Biochemist: An arginine on one helix of the target, a DUF5615 family PIN-like protein from the Terrabacteria group, lies against two loops of our nanobody.

The target sequence is MLRLLSDENFNGDIVRGLFLRQPDLDLVRVQDVGLRKVDDQAILDWAANNERILLTHDRATMPDFAYERLARGEQMAGLFVVNDRMPVRQVIDELLLLIDCSEQPEWKGVVLYLPL

The starting nanobody is EVQLLESGGGLVQPGGSLRLSCAASGRSLSDAFMAWFRQAPGKERELVSEIYTDGGTDYADSVKGRFTISRDNSKNTLYLQMNSLKPEDTAVYYCNAVELAPFRALNYWGQGTLVTVSS

Predicted complex (target, then binder):
Amino acid sequence: MLRLLSDENFNGDIVRGLFLRQPDLDLVRVQDVGLRKVDDQAILDWAANNERILLTHDRATMPDFAYERLARGEQMAGLFVVNDRMPVRQVIDELLLLIDCSEQPEWKGVVLYLPL
Amino acid sequence: EVQLLESGGGLVQPGGSLRLSCAASGRSLSDAFMAWFRQAPGKERELVSEIYTDGGTDYADSVKGRFTISRDNSKNTLYLQMNSLKPEDTAVYYCNAVELAPFRALNYWGQGTLVTVSS
């Protein structure tokens, strides 16, 4: 089971569809933890401190901040960059595959792009 | 709080059509994530179709091209148009809606409507 964090702009239908298919999903939204309108670096800090893989649609700046963390020797539980033009069903299917077929430590320091 | 009531099931010959309805009460369906599921005798409940908050849709492979999900926000109702029905489509069909709450999701289910496809 992966421990996930979705950023504020992550598509809510993906989250709803994931919970529909896996009701015991361990996913937290940044808005649930009081991190609305917080910058990308602070979100990455929070995700690392809480050992959560970050889900984002932000392919413009979030990967750069993640790589900067890694270059400084700072930890990261993982970053999944989901193309915002993917069909929602495909995102749900690919994320469920990752949840079912991988373990949390595999993603430490990894930036993964979806589609797979 | 949200209540879902399916209707429109019945007996139909192979190749026929049916239109299922799911009336919602307690809250507007506009901008809701909703789905149709079905459960055939002796089988697990399976996803048939989804409709997303932006109006996008998706279908199980077994029903693509034959079934169409839609909604009418003025009537607070979700629909499933079922064409070219096959005996394999025989099942109880359930309406589902999902809301997000802090740290969890809330699933709402209807009582189901029976569809029987038989000659």

Structural biologist: That is the target's Arg16, with each chain numbered sequentially rather than by an antibody scheme. The structures and binding effects are all computed, and none has been tested experimentally.

Biochemist: Does mutating the nanobody's Ala101 to Arg make a stronger binder or a weaker one?

Structural biologist: A weaker one, by prediction. Ala101, in CDR3, only grazes the target's Arg29 and Asp32. Arginine might be repelled by Arg29, but the mutant has no reliable pose to show its new contacts.

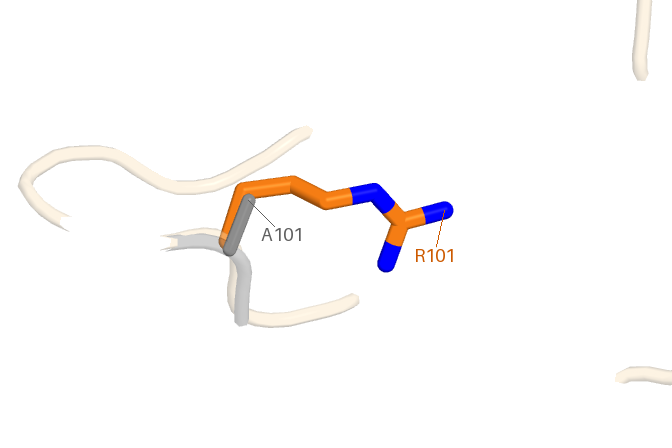
Ala101 to Arg, with no target residue near enough to draw; in close-ups, old side chains are gray, new ones orange and target residues blue. Each close-up shows one of several predicted models, with close polar atoms joined by dashes; the discussion ignores those that don't recur across predictions.

Biochemist: What is the net effect of Glu50 to Trp, Leu100 to Asp and Arg104 to Lys?

Structural biologist: A predicted loss. Glu50 in CDR2 forms a salt bridge with the target's Arg21, which tryptophan cannot do. Leu100 in CDR3 rests against the target's Val15, Arg16, Phe19 and Arg29, a largely greasy contact that probably suits aspartate poorly. Arg104 hardly reaches that Phe19. The pose becomes uncertain, and the mutations cannot be judged separately.

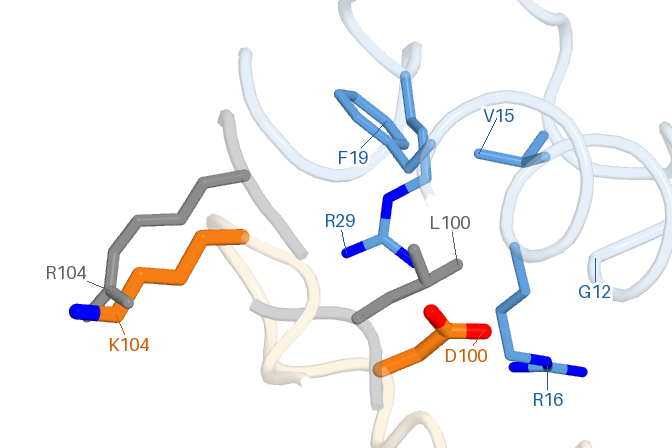
Leu100 to Asp and Arg104 to Lys, overlaid on the earlier pose, with target Val15, Arg16, Phe19 and Arg29.

Biochemist: Is Asp58 to Thr tolerated?

Structural biologist: No, predicted affinity falls. Asp58 in CDR2 lies against the target's Arg89 and forms a salt bridge with it. Threonine is neutral, so losing that charge pair may be why no clear pose emerges.

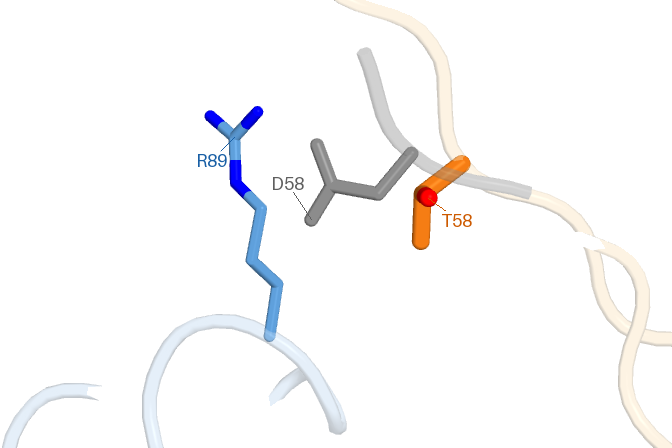
Asp58 to Thr, with target Arg89.

Biochemist: Do Phe33 to Ser, Leu100 to Gln and Ala105 to Tyr improve on the best design so far?

Structural biologist: No, they are a large step backward in the model. Phe33 in CDR1 covers the target's Asp13, Arg16, Gly17 and Leu20, while Leu100 and Ala105 both meet its Phe19. Two hydrophobic side chains turn polar and a small one turns bulky. Any of these could explain the unsettled pose.

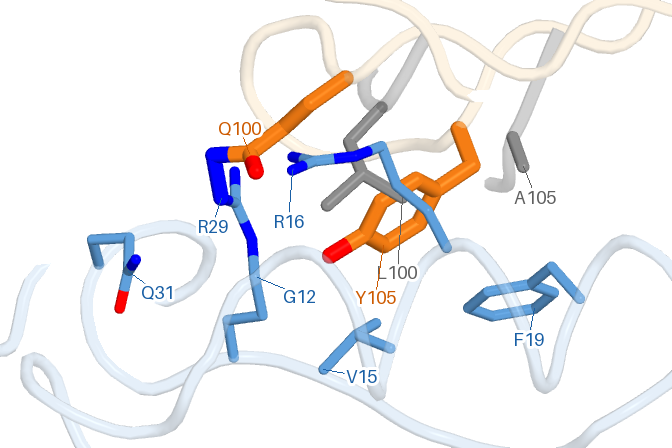
Leu100 to Gln and Ala105 to Tyr, with target Val15, Arg16, Phe19 and Arg29.

Biochemist: Would binding suffer with Thr53 to Arg?

Structural biologist: Yes, badly, according to the prediction. Thr53 in CDR2 sits against the target's Asp13, hydrogen-bonding through both backbone and side chain. Arginine offers a complementary charge, yet yields no dependable pose. A compact hydrogen-bonding residue seems to matter more here.

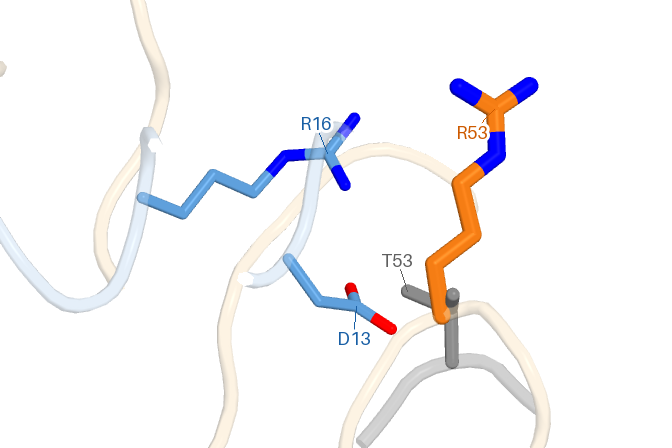
Thr53 to Arg, with target Asp13 and Arg16.

Biochemist: Should Glu50 to Ile, Tyr52 to His and Tyr59 to Asn keep, gain or lose binding?

Structural biologist: They are expected to lose a great deal. Isoleucine cannot pair with the target's Arg21, and histidine offers less surface where Tyr52 meets its Asp13 and Val88. Tyr59 makes a backbone hydrogen bond to its Arg89. With three CDR2 changes and no firm pose, the cause stays open.

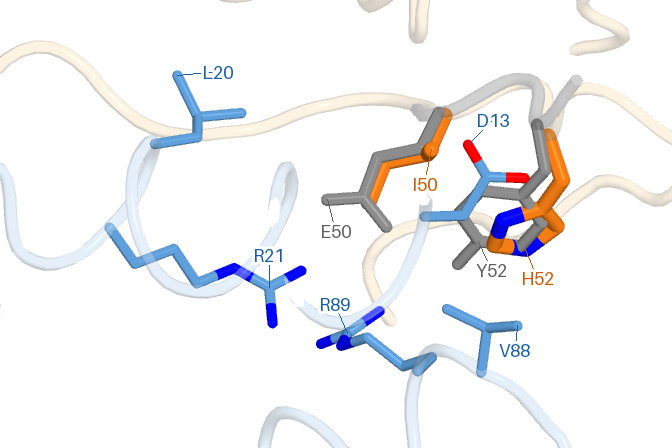
Tyr52 to His and Glu50 to Ile, overlaid on the earlier pose, with target Asp13, Leu20, Arg21, Val88 and Arg89.

Biochemist: Is the Phe33 to Tyr mutant stronger or weaker?

Structural biologist: Weaker, in the model. It adds only a hydroxyl, but the original ring already lies against the target helix around Gly17. There may be no room or partner for that group, though the pose is too doubtful to tell.

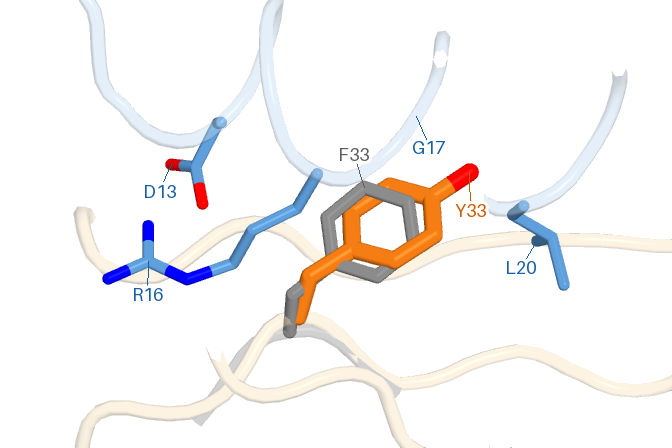
Phe33 to Tyr, with target Asp13, Arg16, Gly17 and Leu20.

Biochemist: What does Tyr52 to Trp do overall?

Structural biologist: It gives a net loss in computed binding, with no convincing pose. Tyr52 touches the target's Asp13 and Val88, and the broader indole may fit them less well.

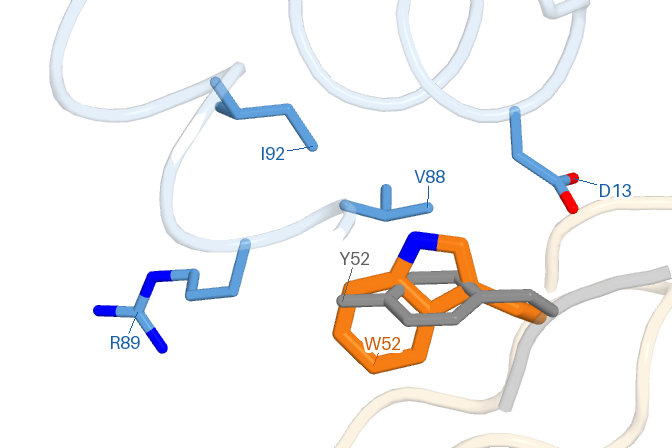
Tyr52 to Trp, with target Asp13, Val88, Arg89 and Ile92.

Biochemist: Can the design tolerate Val98 to Trp?

Structural biologist: No, it is predicted to lose affinity. Val98 in CDR3 nestles against the target's Arg16 and Leu20. Tryptophan is also hydrophobic, so size or shape is the likelier problem, although its placement is unresolved.

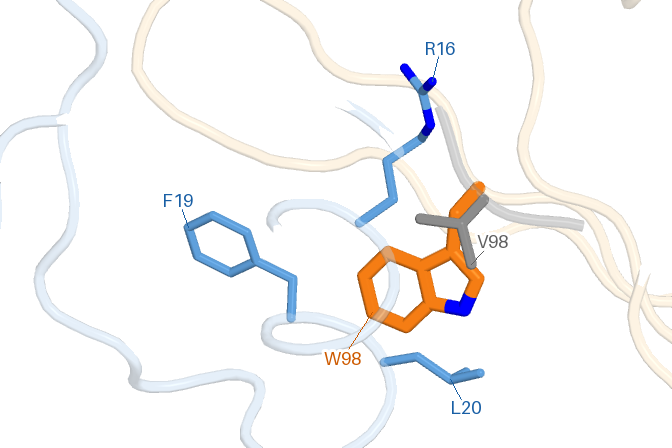
Val98 to Trp, with target Arg16, Phe19 and Leu20.

Biochemist: Is Ser28 to Asp an improvement?

Structural biologist: Yes, a large predicted one, and this becomes the best design so far. Neither residue at this CDR1 position contacts the target consistently. Elsewhere, Tyr59 loses its backbone hydrogen bond to the target's Arg89, and Leu100 its contact with Phe19. The contacts therefore don't explain the gain. Loop shape or long-range attraction to the target's arginines might contribute.

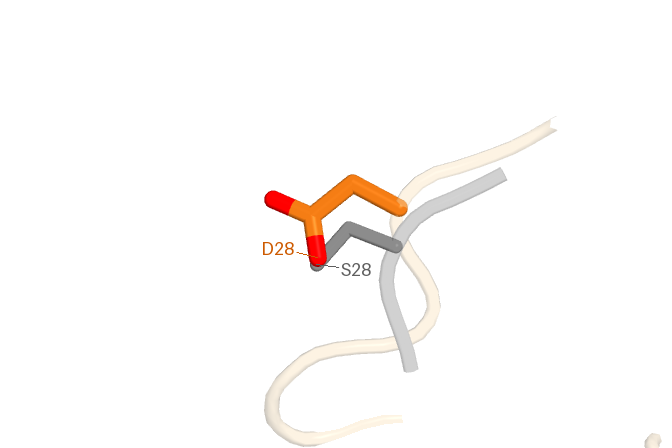
Ser28 to Asp, with no target residue near enough to draw.

Biochemist: With Asp28 in place, would Asp54 to Ser, Ala101 to Arg and Phe103 to Gly hurt binding?

Structural biologist: Yes, severely, in the prediction, and the pose is unclear. Serine removes a negative charge near the target's Asp13, which looks sensible. But Arg101 already fared poorly alone, and glycine strips away the CDR3 ring that meets the target's Val28, Asp32 and Val33. The individual effects are not separable.

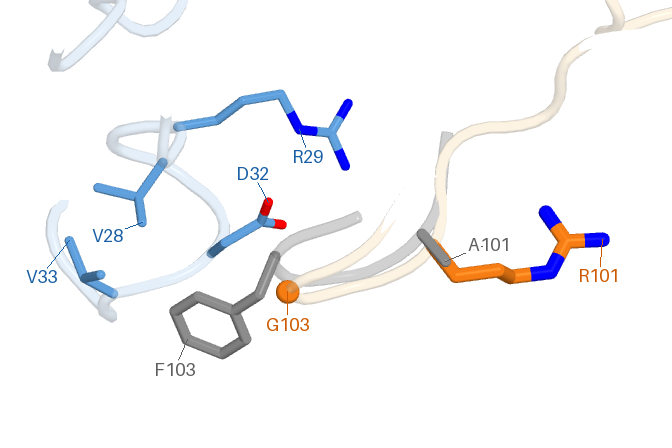
Phe103 to Gly and Ala101 to Arg, with target Val28, Arg29, Asp32 and Val33.

Biochemist: Is Phe33 to Glu expected to keep, gain or lose binding?

Structural biologist: It is likely to lose heavily. Glutamate could in principle pair with the target's Arg16, but no credible pose forms. It probably pays for burying a charge near the target's Asp13 and Leu20, where a nonpolar ring was.

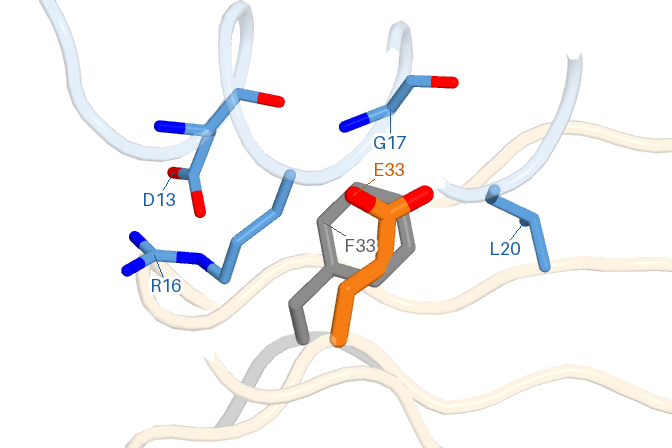
Phe33 to Glu, with target Asp13, Arg16, Gly17 and Leu20.

Biochemist: Do Phe33 to Trp, Val98 to Glu and Phe103 to Asp strengthen or weaken the binder?

Structural biologist: They weaken predicted binding greatly, leaving the pose undefined. Tryptophan may crowd the target helix, while acids replace hydrophobic contacts with the target's Leu20 and Val33. Asp103 could also repel its Asp32. Each is a plausible contributor.

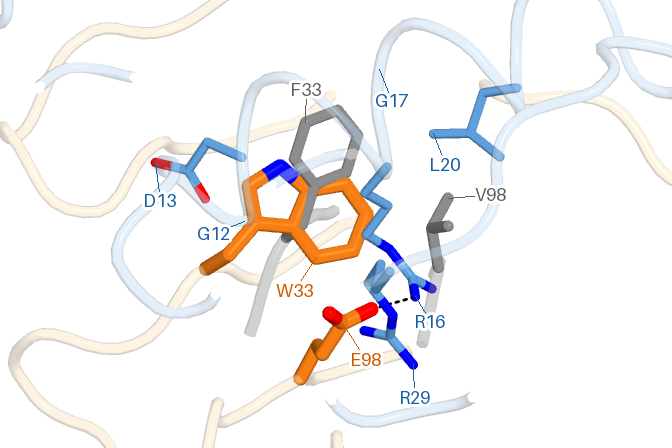
Phe33 to Trp and Val98 to Glu, with target Asp13, Arg16, Gly17 and Leu20.

Biochemist: What is the net result of Phe33 to Trp, Tyr52 to Gln and Pro102 to Gln?

Structural biologist: A large computed loss. Besides enlarging residue 33, this removes the ring against the target's Val88. Pro102 only brushes its Arg29 and Asp32 but may stiffen CDR3. Without a trustworthy pose, I cannot apportion the loss.

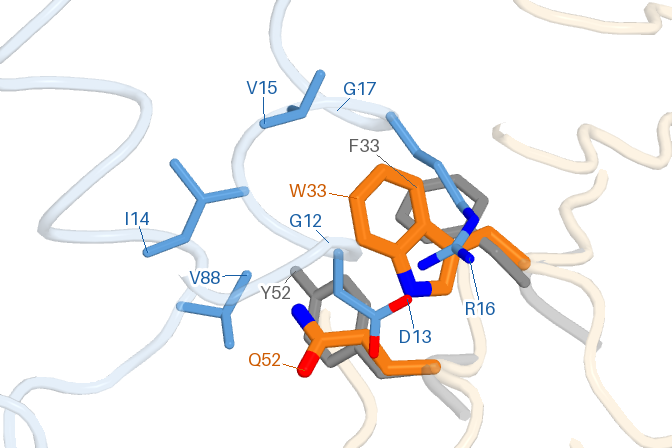
Phe33 to Trp and Tyr52 to Gln, overlaid on the earlier pose, with target Asp13, Arg16, Gly17 and Val88.

Biochemist: Are Glu50 to Asp, Thr53 to Tyr and Asp58 to Trp tolerated?

Structural biologist: No, modeled affinity drops sharply and the pose is ambiguous. The shorter acid may not reach the target's Arg21, tyrosine may disrupt the hydrogen bonds to its Asp13, and tryptophan cannot form a salt bridge with its Arg89. Three polar anchors change at once.

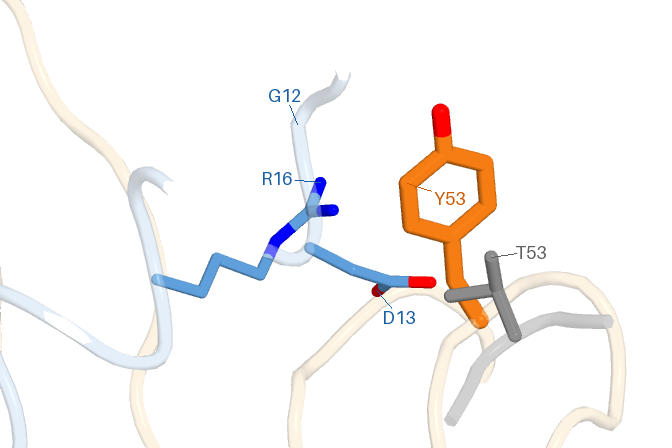
Thr53 to Tyr, with target Gly12, Asp13 and Arg16.

Biochemist: Do Phe33 to Leu, Asp54 to Ser and Asn96 to Asp improve on the best design so far?

Structural biologist: Yes, predicted binding improves, and all three are kept. Leu33 touches only the target's Arg16, a smaller footprint than phenylalanine's. Ser54 trades the like-charge approach to the target's Asp13 for a backbone hydrogen bond to it. Residue 96 in CDR3 still just skims the target's Leu20.

Elsewhere, framework Leu47 now meets that Leu20, Thr53 reaches Arg16, and Leu100 regains Phe19, while Phe103 leaves Val28. Relieving repulsion is an appealing explanation, but Ser54 also appeared in a much poorer mutant, and none of the three is isolated.

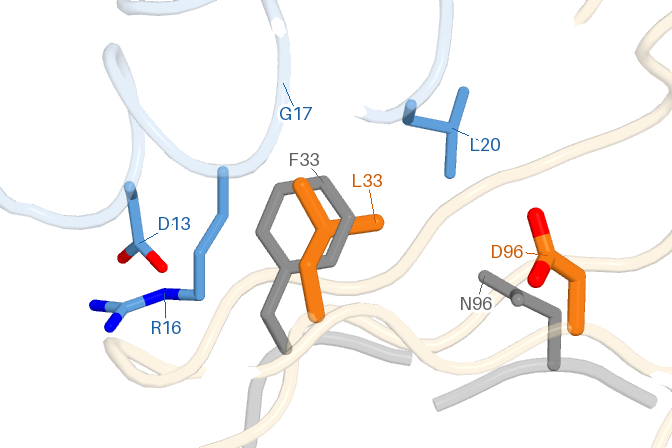
Phe33 to Leu and Asn96 to Asp, with target Asp13, Arg16, Gly17 and Leu20.

Biochemist: Which design is best overall?

Structural biologist: That one, carrying Asp28, Leu33, Ser54 and Asp96. Its interface is confidently modeled, and its predicted binding far exceeds the starting design's.

Its sequence is EVQLLESGGGLVQPGGSLRLSCAASGRDLSDALMAWFRQAPGKERELVSEIYTSGGTDYADSVKGRFTISRDNSKNTLYLQMNSLKPEDTAVYYCDAVELAPFRALNYWGQGTLVTVSS

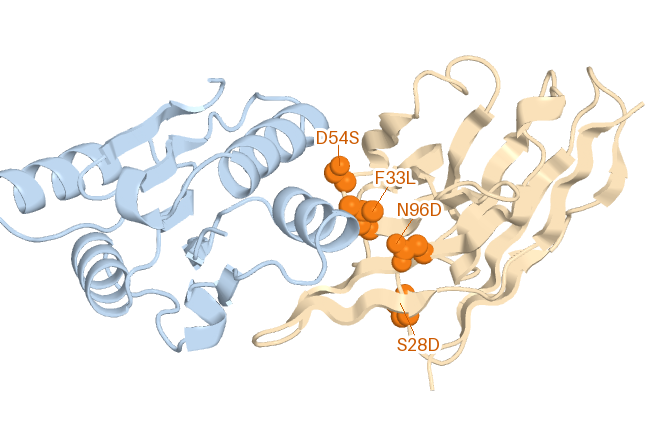
The final complex, with the target pale blue, the binder pale orange and side chains that differ from the start as orange spheres.

Biochemist: So what does this target want from a binder?

Structural biologist: The predictions favor hydrophobic cover for its helix, flanked by polar anchors. The binder's Leu33, Val98 and Leu100 surround the target's Arg16, framework Phe37 and Leu47 meet Leu20, and Leu100 and Ala105 meet Phe19. The binder's aromatic Tyr52 and Phe103 reach the target's Val88 and Val33. Its acidic Glu50 and Asp58 pair with Arg21 and Arg89, and its small, neutral Thr53 and Ser54 hydrogen-bond to Asp13. Asp28 is favored too, without any steady contact.

The predictions argue against extra bulk at binder positions 33, 52, 53 and 98, charge at 33, arginine at 101 and losing the acid at 58. Keeping Glu50, Leu100 and Phe103 also looks prudent, though that evidence comes only from combined mutations.